Reshaping a minibinder against a lactococcin 972 family bacteriocin

The starting design is a 91-residue minibinder that sits against a loop-rich patch of its target, a lactococcin 972 family bacteriocin from Bacilli. Every structure and binding outcome here comes from computation, not experiment.

Target: MLRNKKLGLLTTIGAAFLMAPTATVFAGNTGDTTWTNHYSVFSSEDHTPARRKSNGSAYSNKTKSCSVVYHTIWAALYDGRDVSAGHSYKSYAGQTTHLYNVATENYGKGVSVRINSRSFNNGSASGVWSPDSK

Starting design: DSYNVEKVIFSLEKRGEDYLARIYDLNGNLLEEKIMTLEEIEKSFRFLAEEAGVLFYILERDGNVVRIYAPPGPSDIEKFLKELREELKKQ

The binder's strands surround target Phe42 with Phe10, Ala21, Ile23, Lys34 and Met36, while its Glu32 hydrogen bonds to the same target loop. Its first helix lays Phe47, Glu51 and Ala52 against target Phe120, and its N-terminal loop reaches target Asn122.

Each variant is made from the template, the best design so far. Residues belong to the binder unless marked as the target's.

Strand residue Phe10 touches target Phe42, and helix residue Glu51 touches target Phe120. Is Phe10 to Leu with Glu51 to Asp bad news for binding?

Result: Yes, predicted binding suffers, and the binder has no reliable placement. Both side chains shrink and may fall short of the target's rings, but their effects cannot be separated.

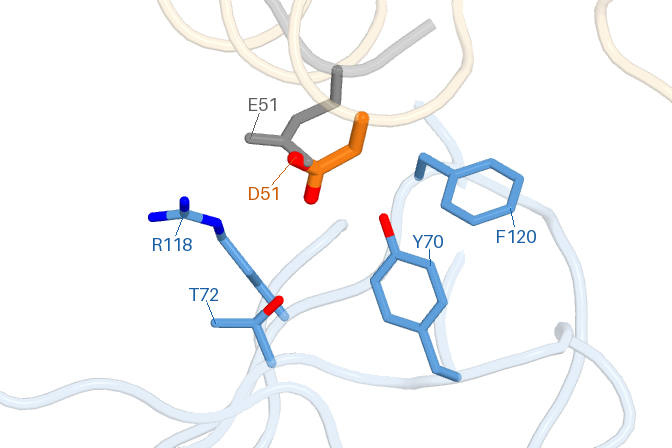
Glu51 to Asp near target Tyr70, Arg118 and Phe120, with the old side chain gray, the new one orange and target residues blue. In every panel, a dashed line is a polar contact in that particular model; some don't hold up in repeat predictions, and the text doesn't count them.

Terminal Asp1 grazes target Asn122, and the binder's Ser44, in the first helix, grazes target Val41 and Phe42. Does Asp1 to Asn with Ser44 to Val bind more tightly than the template?

Result: Yes, more tightly in the prediction, and this becomes the template. Val44 rests against target Phe42, Phe10 gains target Val41, and Asn1 remains peripheral. Better nonpolar packing is a plausible cause, though neither substitution is tested alone.

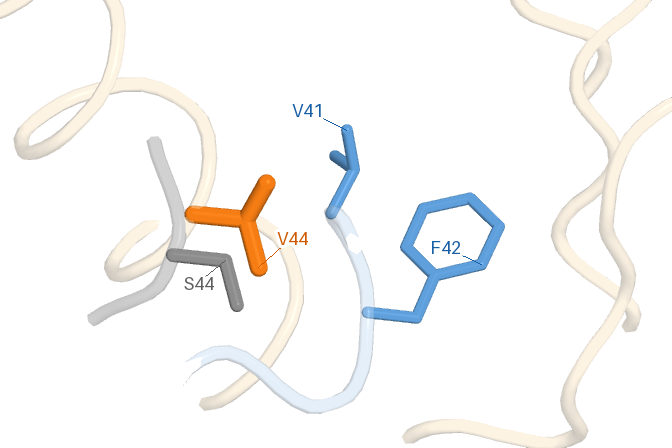
Ser44 to Val beside target Val41 and Phe42.

On the third strand, Glu32 hydrogen bonds to target Ser40 and the backbone of target Val41 and Phe42. Lys34 bonds to target Ser43 and the backbone of target Phe42. Would you expect Glu32 to Arg with Lys34 to Tyr to loosen the binder's hold?

Result: Yes, the modelled hold loosens greatly, with no dependable docking. A carboxylate can accept hydrogen bonds from backbone amides and arginine's side chain cannot, which probably contributes.

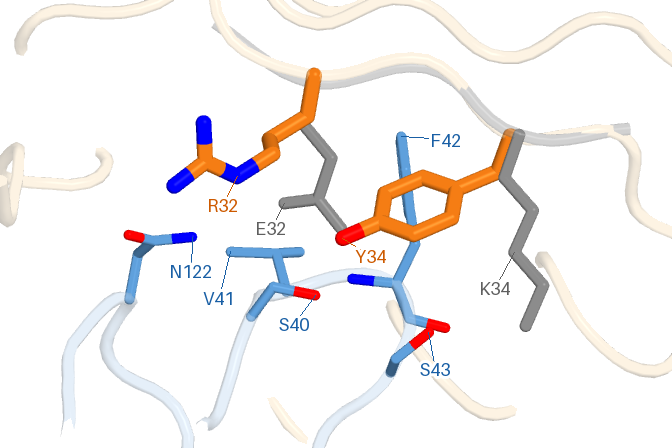
Glu32 to Arg and Lys34 to Tyr, overlaid on the earlier pose near target Ser40 through Ser43.

Val5, in the N-terminal loop, only brushes target Val41 and Phe120. What is the verdict on Val5 to Leu?

Result: Favourable: computed binding improves, and Leu5 is kept. It reaches target Phe120, while Ser2 meets target Asn121, and Asn1 and Tyr3 gain backbone hydrogen bonds to target Asn122 and Asn121 respectively. The longer side chain may anchor the loop.

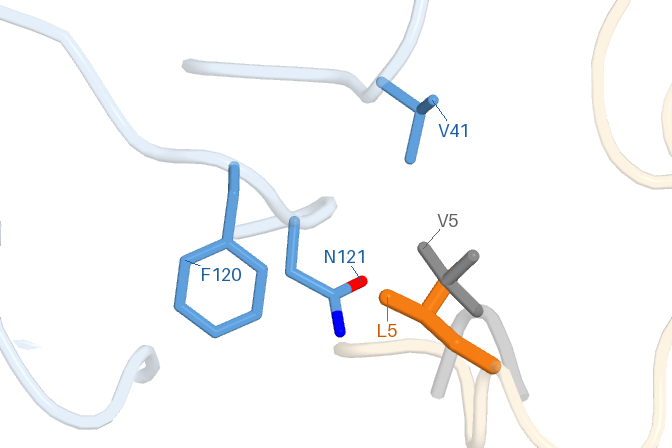
Val5 to Leu near target Val41, Phe120 and Asn121.

From the first helix, Phe47 lies against target Ser44, Arg118, Ser119 and Phe120. Would Phe47 to Leu hurt the binder's grip?

Result: Yes, it is predicted to weaken binding. Leu47 retains only target Arg118 and Phe120, and the contacts just gained by Asn1, Tyr3 and Leu5 disappear. In this setting, a new salt bridge from Glu51 to target Arg118 apparently cannot offset losing the broad ring.

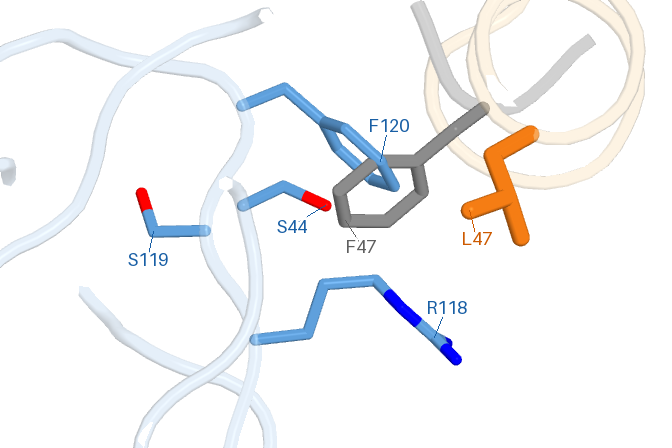
Phe47 to Leu among target Ser44, Arg118, Ser119 and Phe120.

Glu32 bonds to the target's Ser40 loop, its neighbour Glu33 skims target Phe42, and Glu51 touches target Phe120 and now hydrogen bonds to target Tyr70. Is combining Glu32 to Met, Glu33 to Pro and Glu51 to Gln bad news?

Result: Yes, predicted binding suffers badly, and no trustworthy complex emerges. Methionine lacks the carboxylate and proline may distort the strand, so blame could be shared.

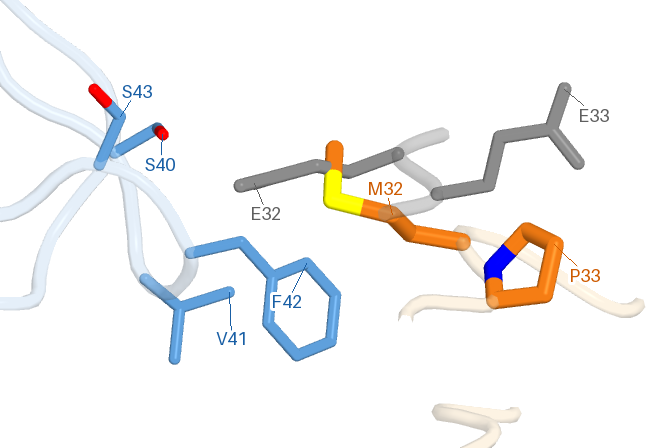
Glu32 to Met and Glu33 to Pro beside target Ser40 through Ser43.

Helix residue Leu48 contacts target Phe120. Does the Leu48 to Val variant bind more tightly than the template?

Result: No, it is expected to bind far less tightly. Val48 makes no lasting contact, and Tyr3, Leu5 and Phe47 each lose an interaction. Valine is shorter and less suited to helices, so it may leave a gap that unsettles its surroundings.

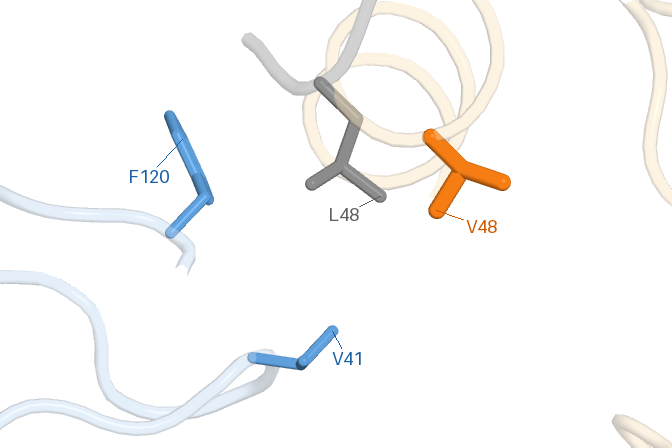
Leu48 to Val near target Val41 and Phe120.

Besides hydrogen bonding, Glu32 nestles against target Ser40, Val41 and Phe42. Would you expect Glu32 to Leu to loosen the hold?

Result: Yes, the computed hold loosens sharply, leaving the binder's position uncertain. This lone substitution suggests that nonpolar contact cannot replace those hydrogen bonds.

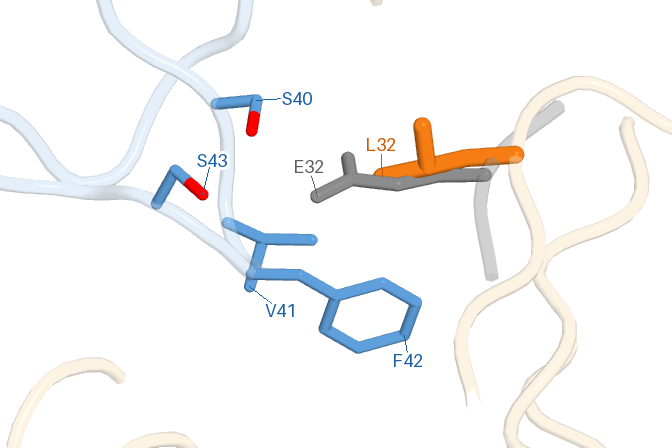
Glu32 to Leu beside target Ser40 through Ser43.

At the N-terminus, Asn1 and Ser2 make backbone hydrogen bonds to target Asn122, and Ser2 touches target Asn121. What is the verdict on Asn1 to Thr with Ser2 to Asp?

Result: Unfavourable, with weaker predicted binding. Both new residues merely graze target Asn122, and Tyr3 loses its bond to target Asn121. These side chains may favor a different loop shape.

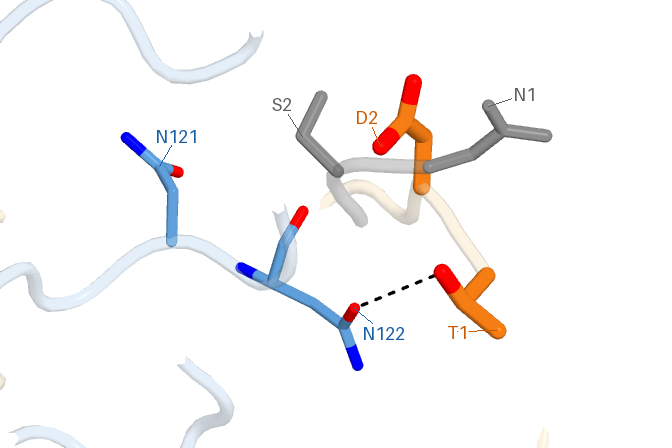
Asn1 to Thr and Ser2 to Asp near target Asn121 and Asn122.

Glu32 holds the target backbone right beside the ring of target Phe42. Would Glu32 to Tyr hurt the grip?

Result: Yes, modelled binding weakens greatly, with no convincing bound arrangement. A bulky ring with one hydroxyl probably cannot reproduce the carboxylate's bonding geometry.

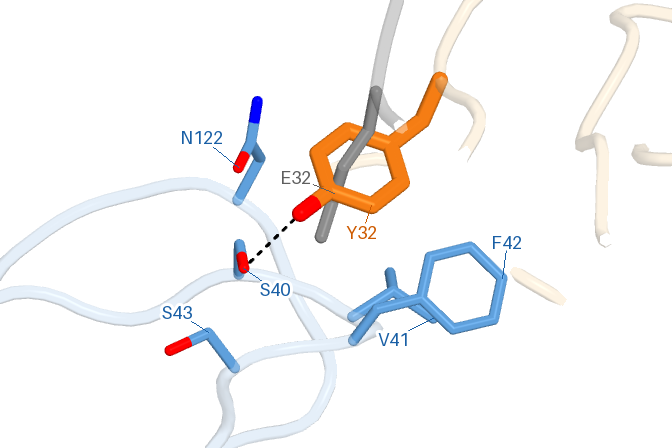
Glu32 to Tyr near target Ser40 through Ser43 and Asn122.

Loop residue Tyr3 touches target Val41 and Asn122 and makes a backbone bond to target Asn121, while Glu32 holds the target's Ser40 loop. Is Tyr3 to His with Glu32 to Asp bad news?

Result: Yes, predicted binding suffers, although Asp32 preserves the hydrogen bonds. His3 moves to target Val69 and Leu31 gains a backbone bond to target Asn122, while Asn1, Ser2 and Leu5 lose contacts. The cost may lie in the rearranged N-terminal loop, the shorter acid, or both.

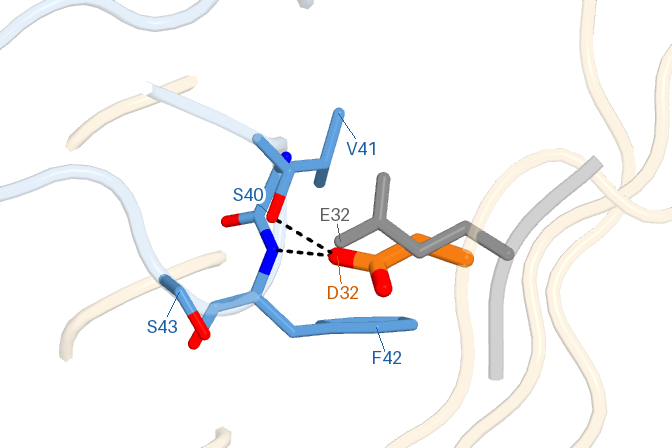
Glu32 to Asp beside target Ser40 through Ser43.

Tyr3 and Glu32 both meet target Val41, and Phe47 covers target Ser44 and Arg118 through Phe120. Does combining Tyr3 to Glu, Glu32 to Arg and Phe47 to Asp give tighter binding than the template?

Result: No, computed binding is far weaker, and the binder cannot be placed reliably. Trading two rings for charges while reversing the charge at position 32 likely disrupts several regions together.

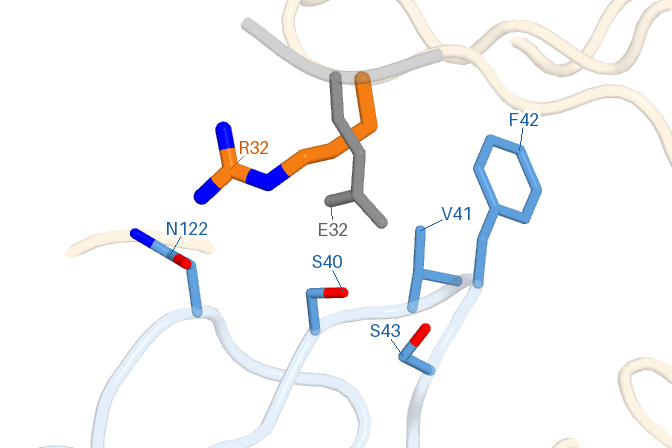
Glu32 to Arg near target Ser40 through Ser43 and Asn122.

Ile23, on the second strand, touches target Val41 and Phe42. Phe47 and Glu51 flank target Phe120, with Glu51 also bonded to target Tyr70. Would you expect Ile23 to Leu, Phe47 to Leu and Glu51 to Tyr together to loosen the hold?

Result: No, the predicted hold tightens, and all three enter the template. Leu23 keeps the same partners, Leu47 meets target Glu45 and Phe120, and Tyr51 lies against target Arg118 and Phe120. Lys43 gains a salt bridge to target Glu45, though Asn1, Tyr3 and Lys34 lose hydrogen bonds. Since Leu47 alone fares worse, Tyr51 may replace the missing ring, but no variant isolates it.

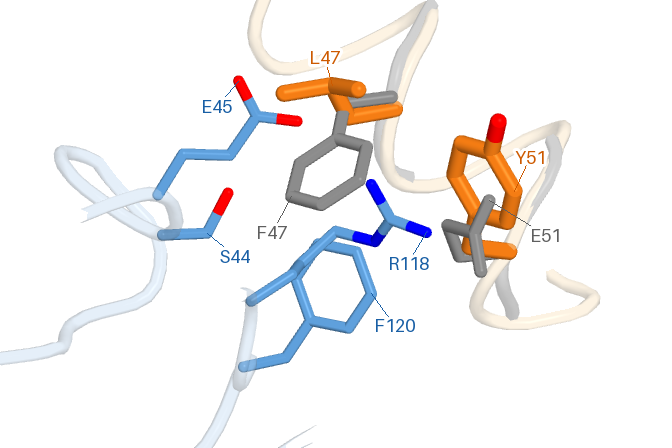
Phe47 to Leu and Glu51 to Tyr near target Glu45, Arg118 and Phe120, with the old binder overlaid on the new pose.

Lys43 pairs with target Glu45, Ala52 touches target Phe120, and Ile77, in the second helix, has no consistent target partner. What is the verdict on Lys43 to Arg, Ala52 to Gly and Ile77 to Val?

Result: Unfavourable, with weaker modelled binding. None of the new residues holds a target contact, and Leu47, Leu48 and Tyr51 each lose one, despite gains in the N-terminal loop. The lost salt bridge and glycine's flexibility may both loosen the first helix.

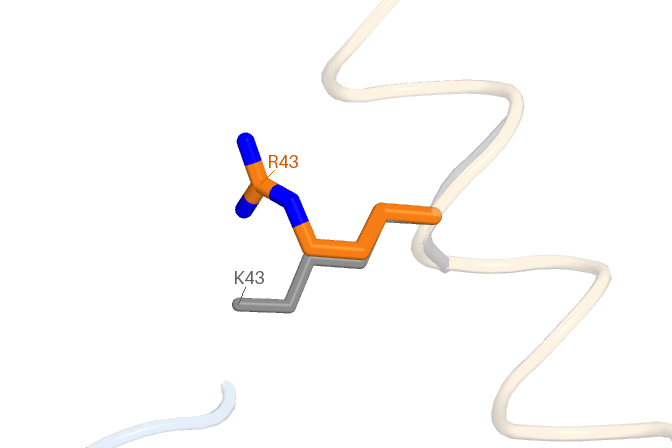
Lys43 to Arg, with the old binder overlaid on the new pose and no target residue in drawing range.

Ser2 now touches target Tyr70 and makes a backbone bond to target Asn121, Leu5 only brushes target Val41, and Ile77 still lacks a partner. Would Ser2 to Asp, Leu5 to Glu and Ile77 to Val hurt the grip?

Result: Yes, predicted binding weakens greatly. Asp2 hydrogen bonds to target Tyr70 and Lys34 to target Ser43, but Glu5 finds no stable partner, and Val44, Leu47 and Leu48 lose packing. Added charge may be poorly tolerated beside this nonpolar patch.

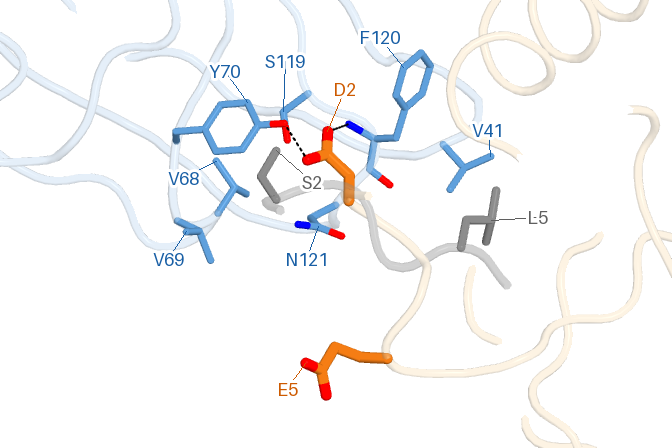
Ser2 to Asp and Leu5 to Glu near target Val41, Tyr70, Phe120 and Asn121.

Ser2 meets target Tyr70 and Asn121, while strand residues Ala21 and Lys34 border target Phe42. Is combining Ser2 to Asn, Ala21 to Lys and Lys34 to Met bad news?

Result: Yes, computed binding suffers severely, with no credible docking. A long, charged lysine may crowd the pocket for target Phe42, though the other substitutions could contribute.

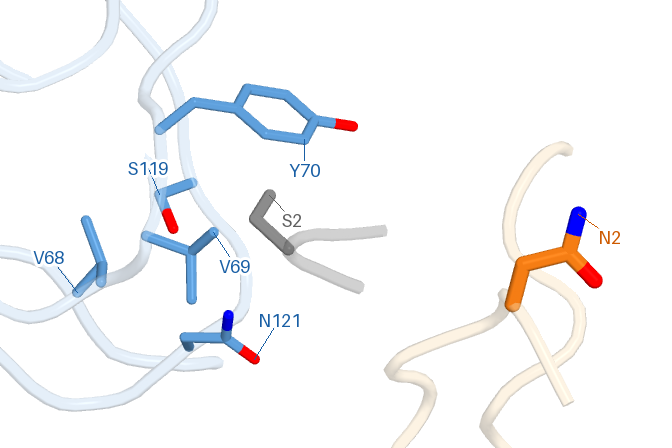
Ser2 to Asn, overlaid on the earlier pose near target Tyr70, Ser119 and Asn121.

The best design carries Asp1 to Asn, Val5 to Leu, Ile23 to Leu, Ser44 to Val, Phe47 to Leu and Glu51 to Tyr. Its interface is modelled with confidence, and its predicted binding is far better than the starting design's.

Final design: NSYNLEKVIFSLEKRGEDYLARLYDLNGNLLEEKIMTLEEIEKVFRLLAEYAGVLFYILERDGNVVRIYAPPGPSDIEKFLKELREELKKQ

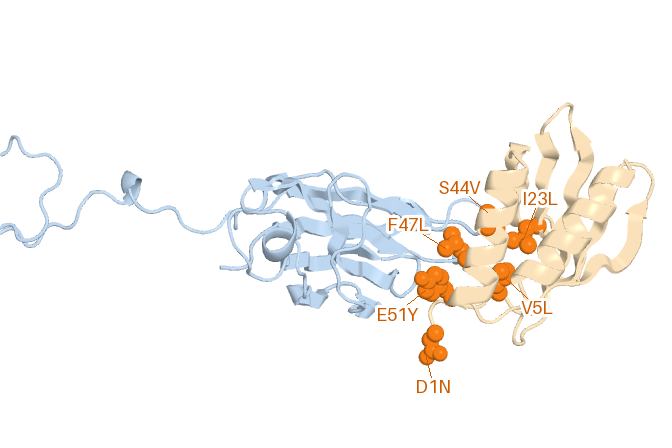
The final complex, with the target pale blue, the binder pale orange and side chains that differ from the start as orange spheres.

The predictions favor a binder that encloses target Val41 and Phe42 with nonpolar side chains, here Phe10, a small Ala21, Leu23, Met36 and Val44. Beside that pocket, they favor a carboxylate at position 32 to bond with target Ser40 and the adjoining backbone. Around target Phe120, they favor Leu48, Ala52 and an aromatic ring that also reaches target Arg118, supplied by Phe47 or by Tyr51 alongside Leu47. Lys43 adds a salt bridge to target Glu45, and leucine is preferred to valine at position 5.

They disfavor shortening Leu48 and, on the less certain evidence of combined substitutions, adding acids to the N-terminal loop or lysine at position 21. Most consistently, they disfavor removing the acid at position 32: every variant without it is predicted to bind far more weakly.